# A helical minibinder against a phage Gp6 domain protein

The starting design was a 94-residue minibinder modelled against a Gp6 domain containing protein from an uncultured Caudovirales phage. All structures and changes in binding described here came from computation, not experiment.

Target sequence: MPNIVTASELRAVLGVSVSLYPDPYLESMIDSAEGVILPMLTAYQAAVVAVSAQNSIAYYATIRPNYFVPGQSVVITGCGAFDGTVTVTDDRVTAFSFTSATAEPDSDYIIPIIPAGIAVLDGSSAADLYQGVQPVKNAILVVSVEIFQSITAPGNTSQNIDFVPTPFVLGRSLQNRVIGLLSPFLDVESICQ

Starting design: GSGDDDSDDGIARIAREVYEALKQEASDFDADGLKRAFAAIAGGMFKLRDRLRFYEALIEIIEDDDDVEEYRDELIEFAEEQIEEVEEEMRRSQ

Modelled complex:
Amino acid sequence: MPNIVTASELRAVLGVSVSLYPDPYLESMIDSAEGVILPMLTAYQAAVVAVSAQNSIAYYATIRPNYFVPGQSVVITGCGAFDGTVTVTDDRVTAFSFTSATAEPDSDYIIPIIPAGIAVLDGSSAADLYQGVQPVKNAILVVSVEIFQSITAPGNTSQNIDFVPTPFVLGRSLQNRVIGLLSPFLDVESICQ
Amino acid sequence: GSGDDDSDDGIARIAREVYEALKQEASDFDADGLKRAFAAIAGGMFKLRDRLRFYEALIEIIEDDDDVEEYRDELIEFAEEQIEEVEEEMRRSQ
């Protein structure tokens, strides 16, 4: 089942009829596209490499963009006394940091977390994090359209081959479009091999 | 406990620990990823003097690390830029 893009949204982009391409067919293509796109996104899980506490506020440094926003519930593991479910405050929330209330006493220094801890949106799925985030929806739609075209491309064996790339292999042009749409949410190192 | 010889330069110790951990986490890490991680960690340091010492310590570590030779100058330039920004902030705070 698609989590972010609906068959209706993909149908609107493709301009195809329900009778020729029922919703289950389009949904399977969206599922494939989401399966390619969502694992590339780091924003719903972030490695915590350092913490500190001051004035009953915990600060968490992440090595990848976290994309948490104030008011979200986040589950912290691997950070010792800072572990637990916390609510992100509206202070010092950036791509690589966030804060929560804490009962911990003030730290003399920032505390490195080695090996890194993990911060994950509580109850999160890709849909909970990225539902309504238009660049993510657009990237999923772009890949869905490419999958649709690869499956339905007419095979004219005299002029063209049934060479449309499989949905599991992003061509360089498609990969560049995806990177362009998703750059705020990507770990560039993990996709720019 | 109290009385450890290394407790007085806790920022330098933290810089070493963080730097080595980041290298382990990012075997394919580029310079931009390291810069962003350093800035995020420095952002957790409320005292500007601690941020200054952190970047100074990072420069010392990076100068001696053959593993980052390809990016050494870029990383040091970044840390020097951060030091300048911290020093400017310290002047404005007076």

Two binder helices lay across the target's strands and loops. On the first, Ile11, Ile14, Glu17 and Ala21 followed the target loop from Tyr109 to Ile114, while Leu22 and Glu25 met target Ile63. On the second, Arg36 and Ala40 rested against target Phe96, and Ile41 covered target Val49 and Ala50. The backbones of Ala40 and Gly44 hydrogen-bonded to target Tyr59 and Ser52, respectively. In the following loop, Met45 touched target Ile110 and Phe46 touched target Gln54.

Each variant was made from and compared with the baseline, the best design up to that point. All mutations were in the binder.

## Threonine in place of Gly44

This variant put a branched side chain at the end of the second helix, where the Gly44 backbone bonded to target Ser52. It was predicted to bind more weakly and was set aside. No reliable bound arrangement emerged. Glycine allows a backbone to approach its partner closely, and threonine probably obstructed that approach.

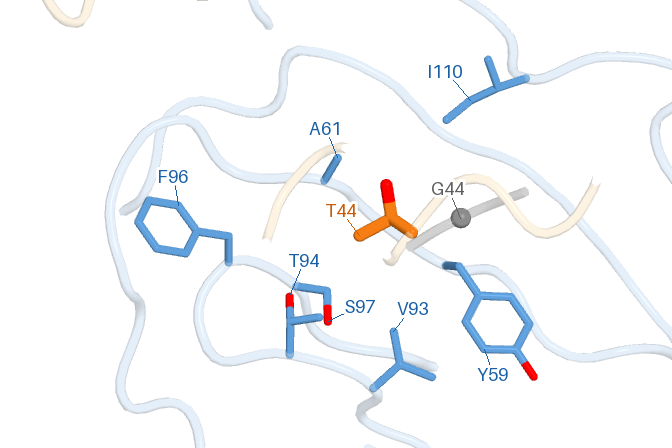
Threonine (orange) in place of Gly44 (gray), with target residues in blue, including Tyr59, Ala61 and Ile110. The close-ups each come from a single predicted structure, whose polar contacts are dashed; the text goes by what most predictions agree on, which may be fewer bonds.

## Glutamate in place of Asp8, serine in place of Gly44

Serine offered a smaller replacement for Gly44 beside target Ser52, while glutamate replaced Asp8, which only grazed target Tyr109 from the first helix. The calculation disfavored the pair and left the binder's placement uncertain. The glutamate's effect could not be separated, but both Gly44 variants were consistent with there being little room for a side chain.

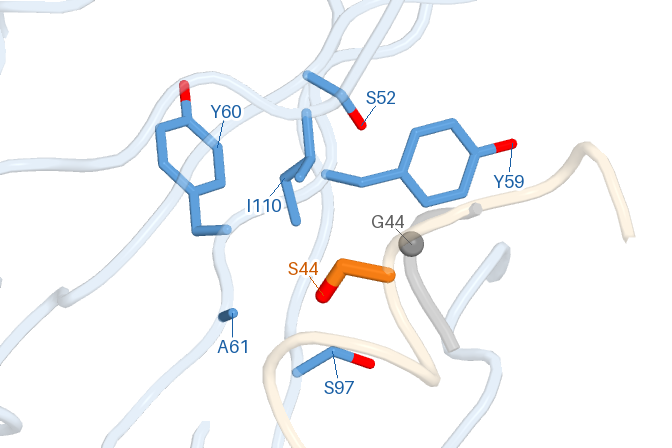
Serine in place of Gly44, near target Ser52, Tyr59 and Ile110.

## Isoleucine in place of Arg36, glutamine in place of Ala40

Both original residues leaned on target Phe96 from the second helix, and Ala40 also bonded to target Tyr59. Together the mutations were expected to reduce affinity, so neither was kept. The complex was too uncertain to show new contacts. Glutamine may have crowded a site suited to alanine, although isoleucine could also have been responsible.

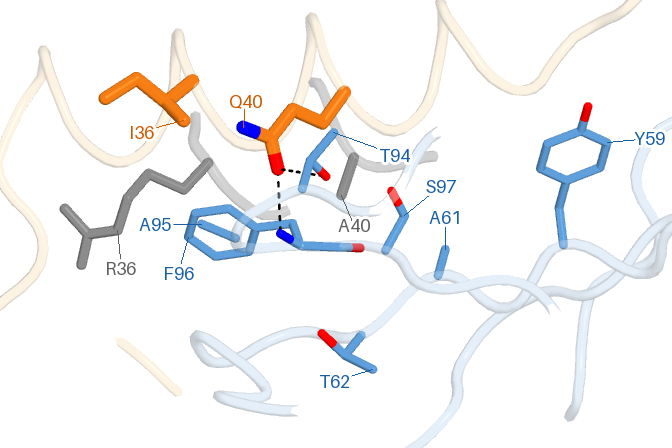
Isoleucine in place of Arg36 and glutamine in place of Ala40, near target Tyr59 and Phe96.

## Methionine in place of Ile11 and of Glu25

In the first helix, Ile11 had touched target Tyr109 and Glu25 had touched target Ile63. With methionine at both positions, predicted binding was about the same, and the baseline stood. Met11 retained the tyrosine contact, Met25 reached target Val49 and Ala116, and binder Leu22 lost contact with target Ile63. The gains and losses may have cancelled.

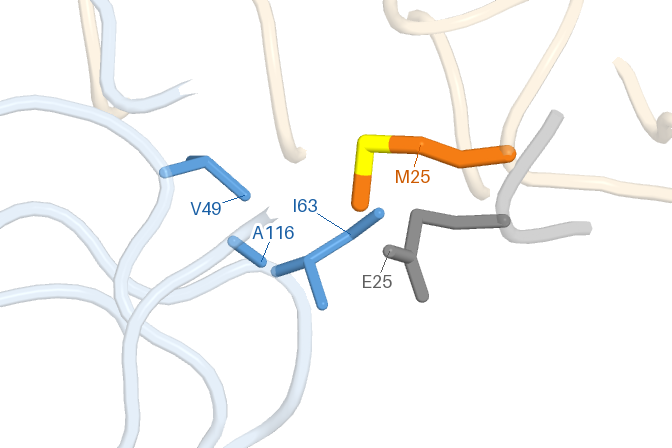
Methionine in place of Glu25, with target Val49, Ile63 and Ala116.

## Lysine in place of Phe46

Phe46, in the loop after the second helix, lay against target Gln54. With lysine there, the modelled interface deteriorated and no dependable pose remained. A flexible, charged chain was probably a poor substitute for the broad aromatic face, and phenylalanine stayed.

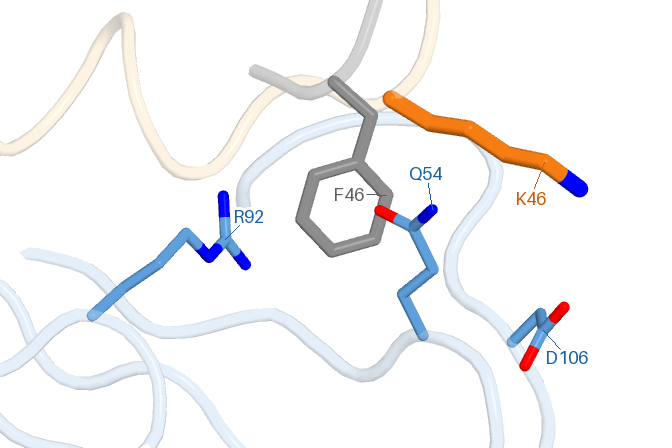
Lysine in place of Phe46, with target Gln54, Arg92 and Asp106.

## Valine in place of Met45

The neighboring loop residue, Met45, extended to target Ile110. Shortening it to valine was expected to hurt, and the mutation was dropped. The binder could not be placed with confidence. Valine is also hydrophobic, so the loss may reflect its shorter reach or its branching next to the backbone.

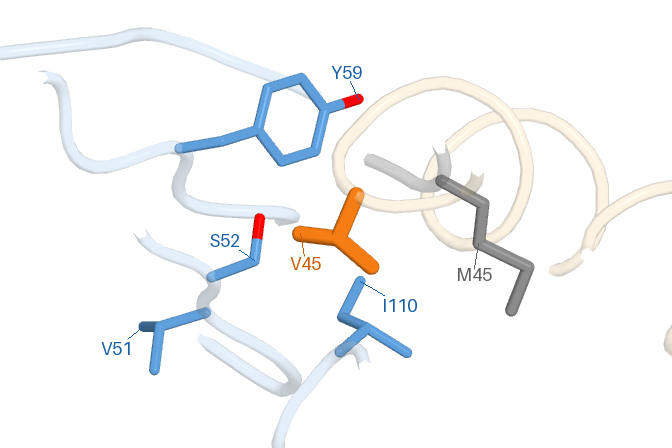
Valine in place of Met45, overlaid on the earlier pose beside target Val51, Ser52, Tyr59 and Ile110.

## Glutamine in place of Glu17

Glu17 in the first helix rested on target Ile114, and glutamine preserved its shape while removing the charge. This variant was predicted to bind more tightly and became the baseline. Gln17 kept the contact, and binder Phe29 now met target Ile63. A neutral amide is plausibly easier than a carboxylate to hold against a nonpolar surface.

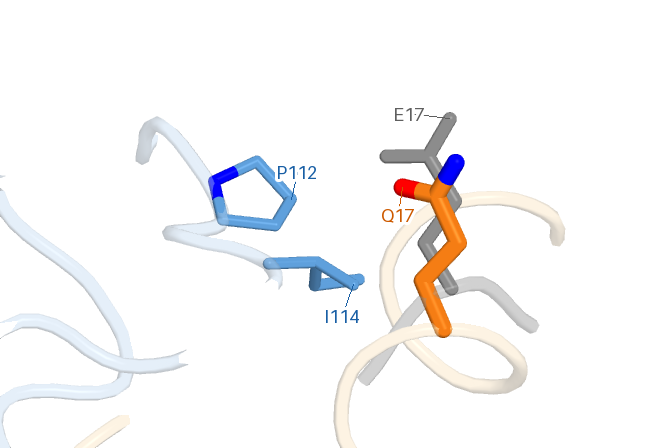
Glutamine in place of Glu17, beside target Pro112 and Ile114.

## Leucine in place of Arg36

Arg36, which lay against target Phe96, was next changed alone. Leucine was disfavored by the calculation and discarded, with no trustworthy complex to inspect. Like the earlier variant containing isoleucine, it suggested that hydrophobicity alone did not satisfy this position.

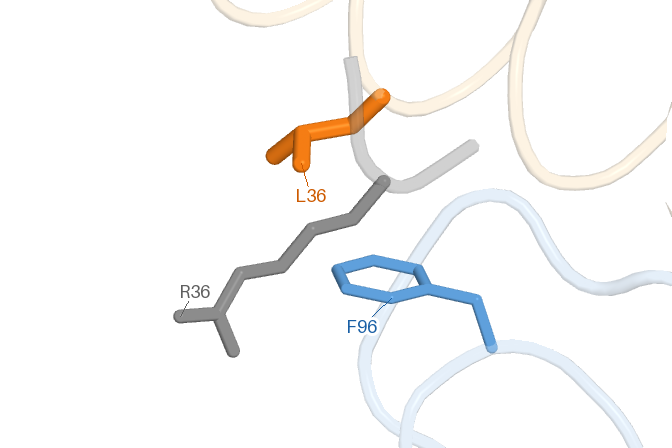
Leucine in place of Arg36, beside target Phe96.

## Isoleucine in place of Gln17, phenylalanine in place of Leu22

These first-helix mutations altered the residues touching target Ile114 and Ile63, respectively. Weaker binding was predicted, and the baseline was retained. Without a well-defined pose the cause remained open: the ring may have been too bulky at position 22, or isoleucine poorly shaped for position 17.

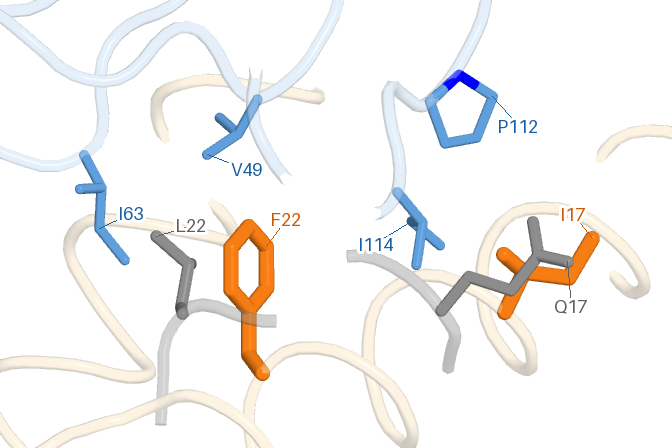
Isoleucine in place of Gln17 and phenylalanine in place of Leu22, with target Val49, Ile63, Pro112 and Ile114.

## Valine in place of Leu22

Here the leucine against target Ile63 was trimmed by one carbon. The modelled interface improved, and valine joined Gln17 in the baseline. Val22 still touched that isoleucine, while binder Glu25 gained a contact with target Ala116. The smaller side chain may have let the helix settle closer.

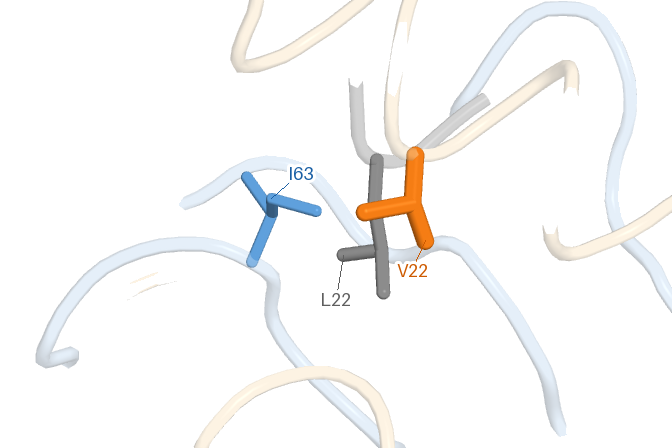
Valine in place of Leu22, beside target Ile63.

## Methionine in place of Phe46

The ring against target Gln54 was exchanged for a flexible, nonpolar chain. This mutation was expected to reduce affinity greatly and was not kept. Met46 still touched the same glutamine, so the contacts did not explain the size of the loss. Taken with the lysine result, it pointed to a preference for a flat, rigid ring.

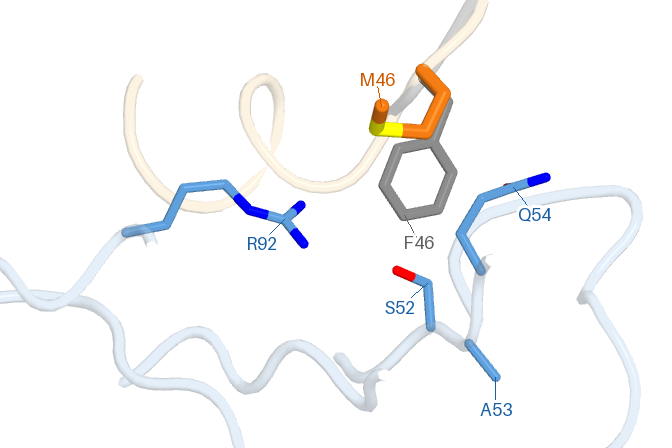
Methionine in place of Phe46, with target Ser52, Ala53, Gln54 and Arg92.

## Histidine in place of Ser2

Ser2, near the binder's amino terminus, had no lasting contact with the target. Histidine left predicted binding essentially unchanged and was not adopted at this step. It likewise found no stable partner, and a new contact between binder Asp50 and target Tyr109 brought no evident benefit.

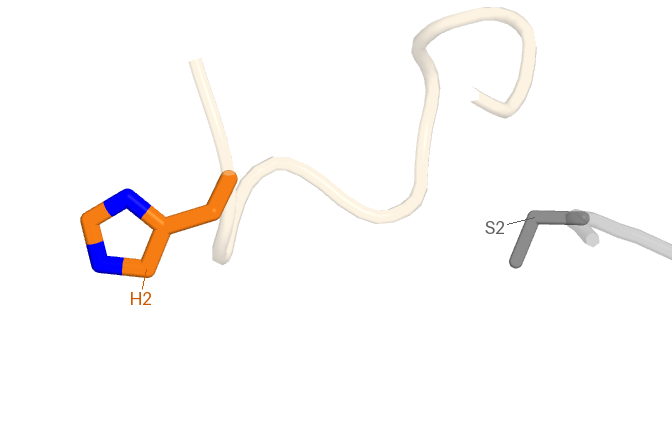
Histidine in place of Ser2, with the old binder overlaid on the new pose and no target residue near enough to draw.

## Histidine in place of Ser2, tyrosine in place of Phe29

The same terminal mutation was paired with tyrosine at Phe29, a loop residue lying against target Ile63 and Arg64. The calculation favored this variant, and both mutations entered the baseline. Tyr29 preserved those contacts, added target Phe96 and hydrogen-bonded to the backbone of target Ile63. Since His2 remained unengaged and had been neutral alone, tyrosine probably supplied the gain by adding a polar anchor to an already seated ring.

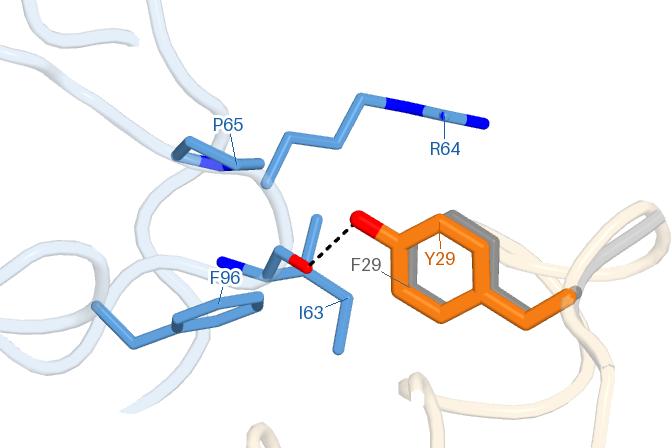
Tyrosine in place of Phe29, with target Ile63, Arg64, Pro65 and Phe96.

## Isoleucine in place of Gly10, glutamine in place of Arg36

Gly10 in the first helix had no persistent target contact, whereas Arg36 met target Phe96. The pair was expected to enhance affinity and was carried forward. Ile10 reached target Tyr109, binder Ile14 traded that tyrosine for target Ile110, and Gln36 maintained the contact with target Phe96. Isoleucine may have added buried surface and steadied the helix, while glutamine resembles arginine in having a slender stem and polar tip. Neither mutation was tested alone, so the credit could not be divided.

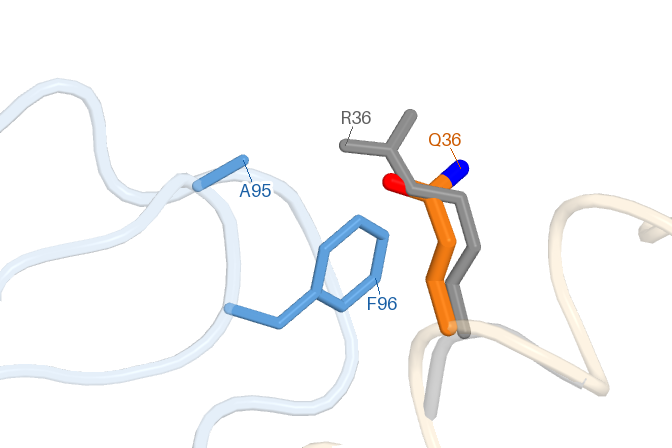
Glutamine in place of Arg36, beside target Ala95 and Phe96.

## Serine in place of Ala37

Ala37 in the second helix only brushed target Ile63 and Phe96. Serine was expected neither to help nor to hurt, and alanine stayed. Ser37 hydrogen-bonded to the backbone of target Ile63, and binder Tyr29 gained a bond to that of target Arg64. These bonds may only have repaid the cost of removing water from the polar groups.

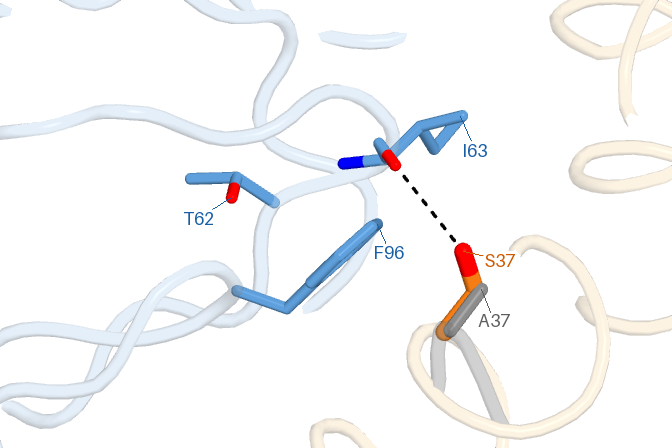
Serine in place of Ala37, with target Thr62, Ile63 and Phe96.

## The final design and what the target wants

The best design combined His2, Ile10, Gln17, Val22, Tyr29 and Gln36. Its interface was modelled with confidence, and it was predicted to bind far more tightly than the start.

Final design: GHGDDDSDDIIARIARQVYEAVKQEASDYDADGLKQAFAAIAGGMFKLRDRLRFYEALIEIIEDDDDVEEYRDELIEFAEEQIEEVEEEMRRSQ

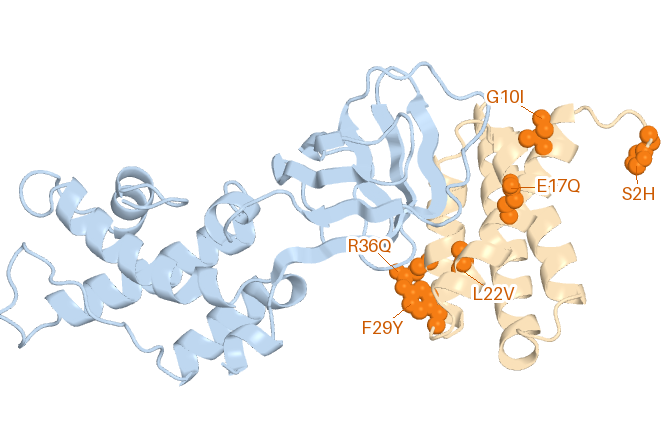
The final complex, with the target pale blue, the binder pale orange and side chains that differ from the start as orange spheres.

The predictions favored a largely nonpolar first-helix face, with Ile10, Ile11, Ile14, Val18 and Ala21 along the target loop from Tyr109 to Ile114, accompanied by neutral Gln17. Around target Ile63 they favored compact Val22 and a hydrogen-bonding ring at Tyr29, whose neighbor Asp28 formed a salt bridge with target Arg64.

On the second helix, the preferred design placed Gln36 and small Ala40 against target Phe96, Ile41 against target Val49, and Gly44 close to target Ser52. Beyond it, the calculations favored long Met45 and aromatic Phe46. They argued against a side chain at position 44, valine at 45, leucine at 36 and loss of the ring at 46. Extra bulk at 22 or 40 was also suspect, though tested only in pairs, and additional hydrogen bonds did not by themselves ensure tighter predicted binding.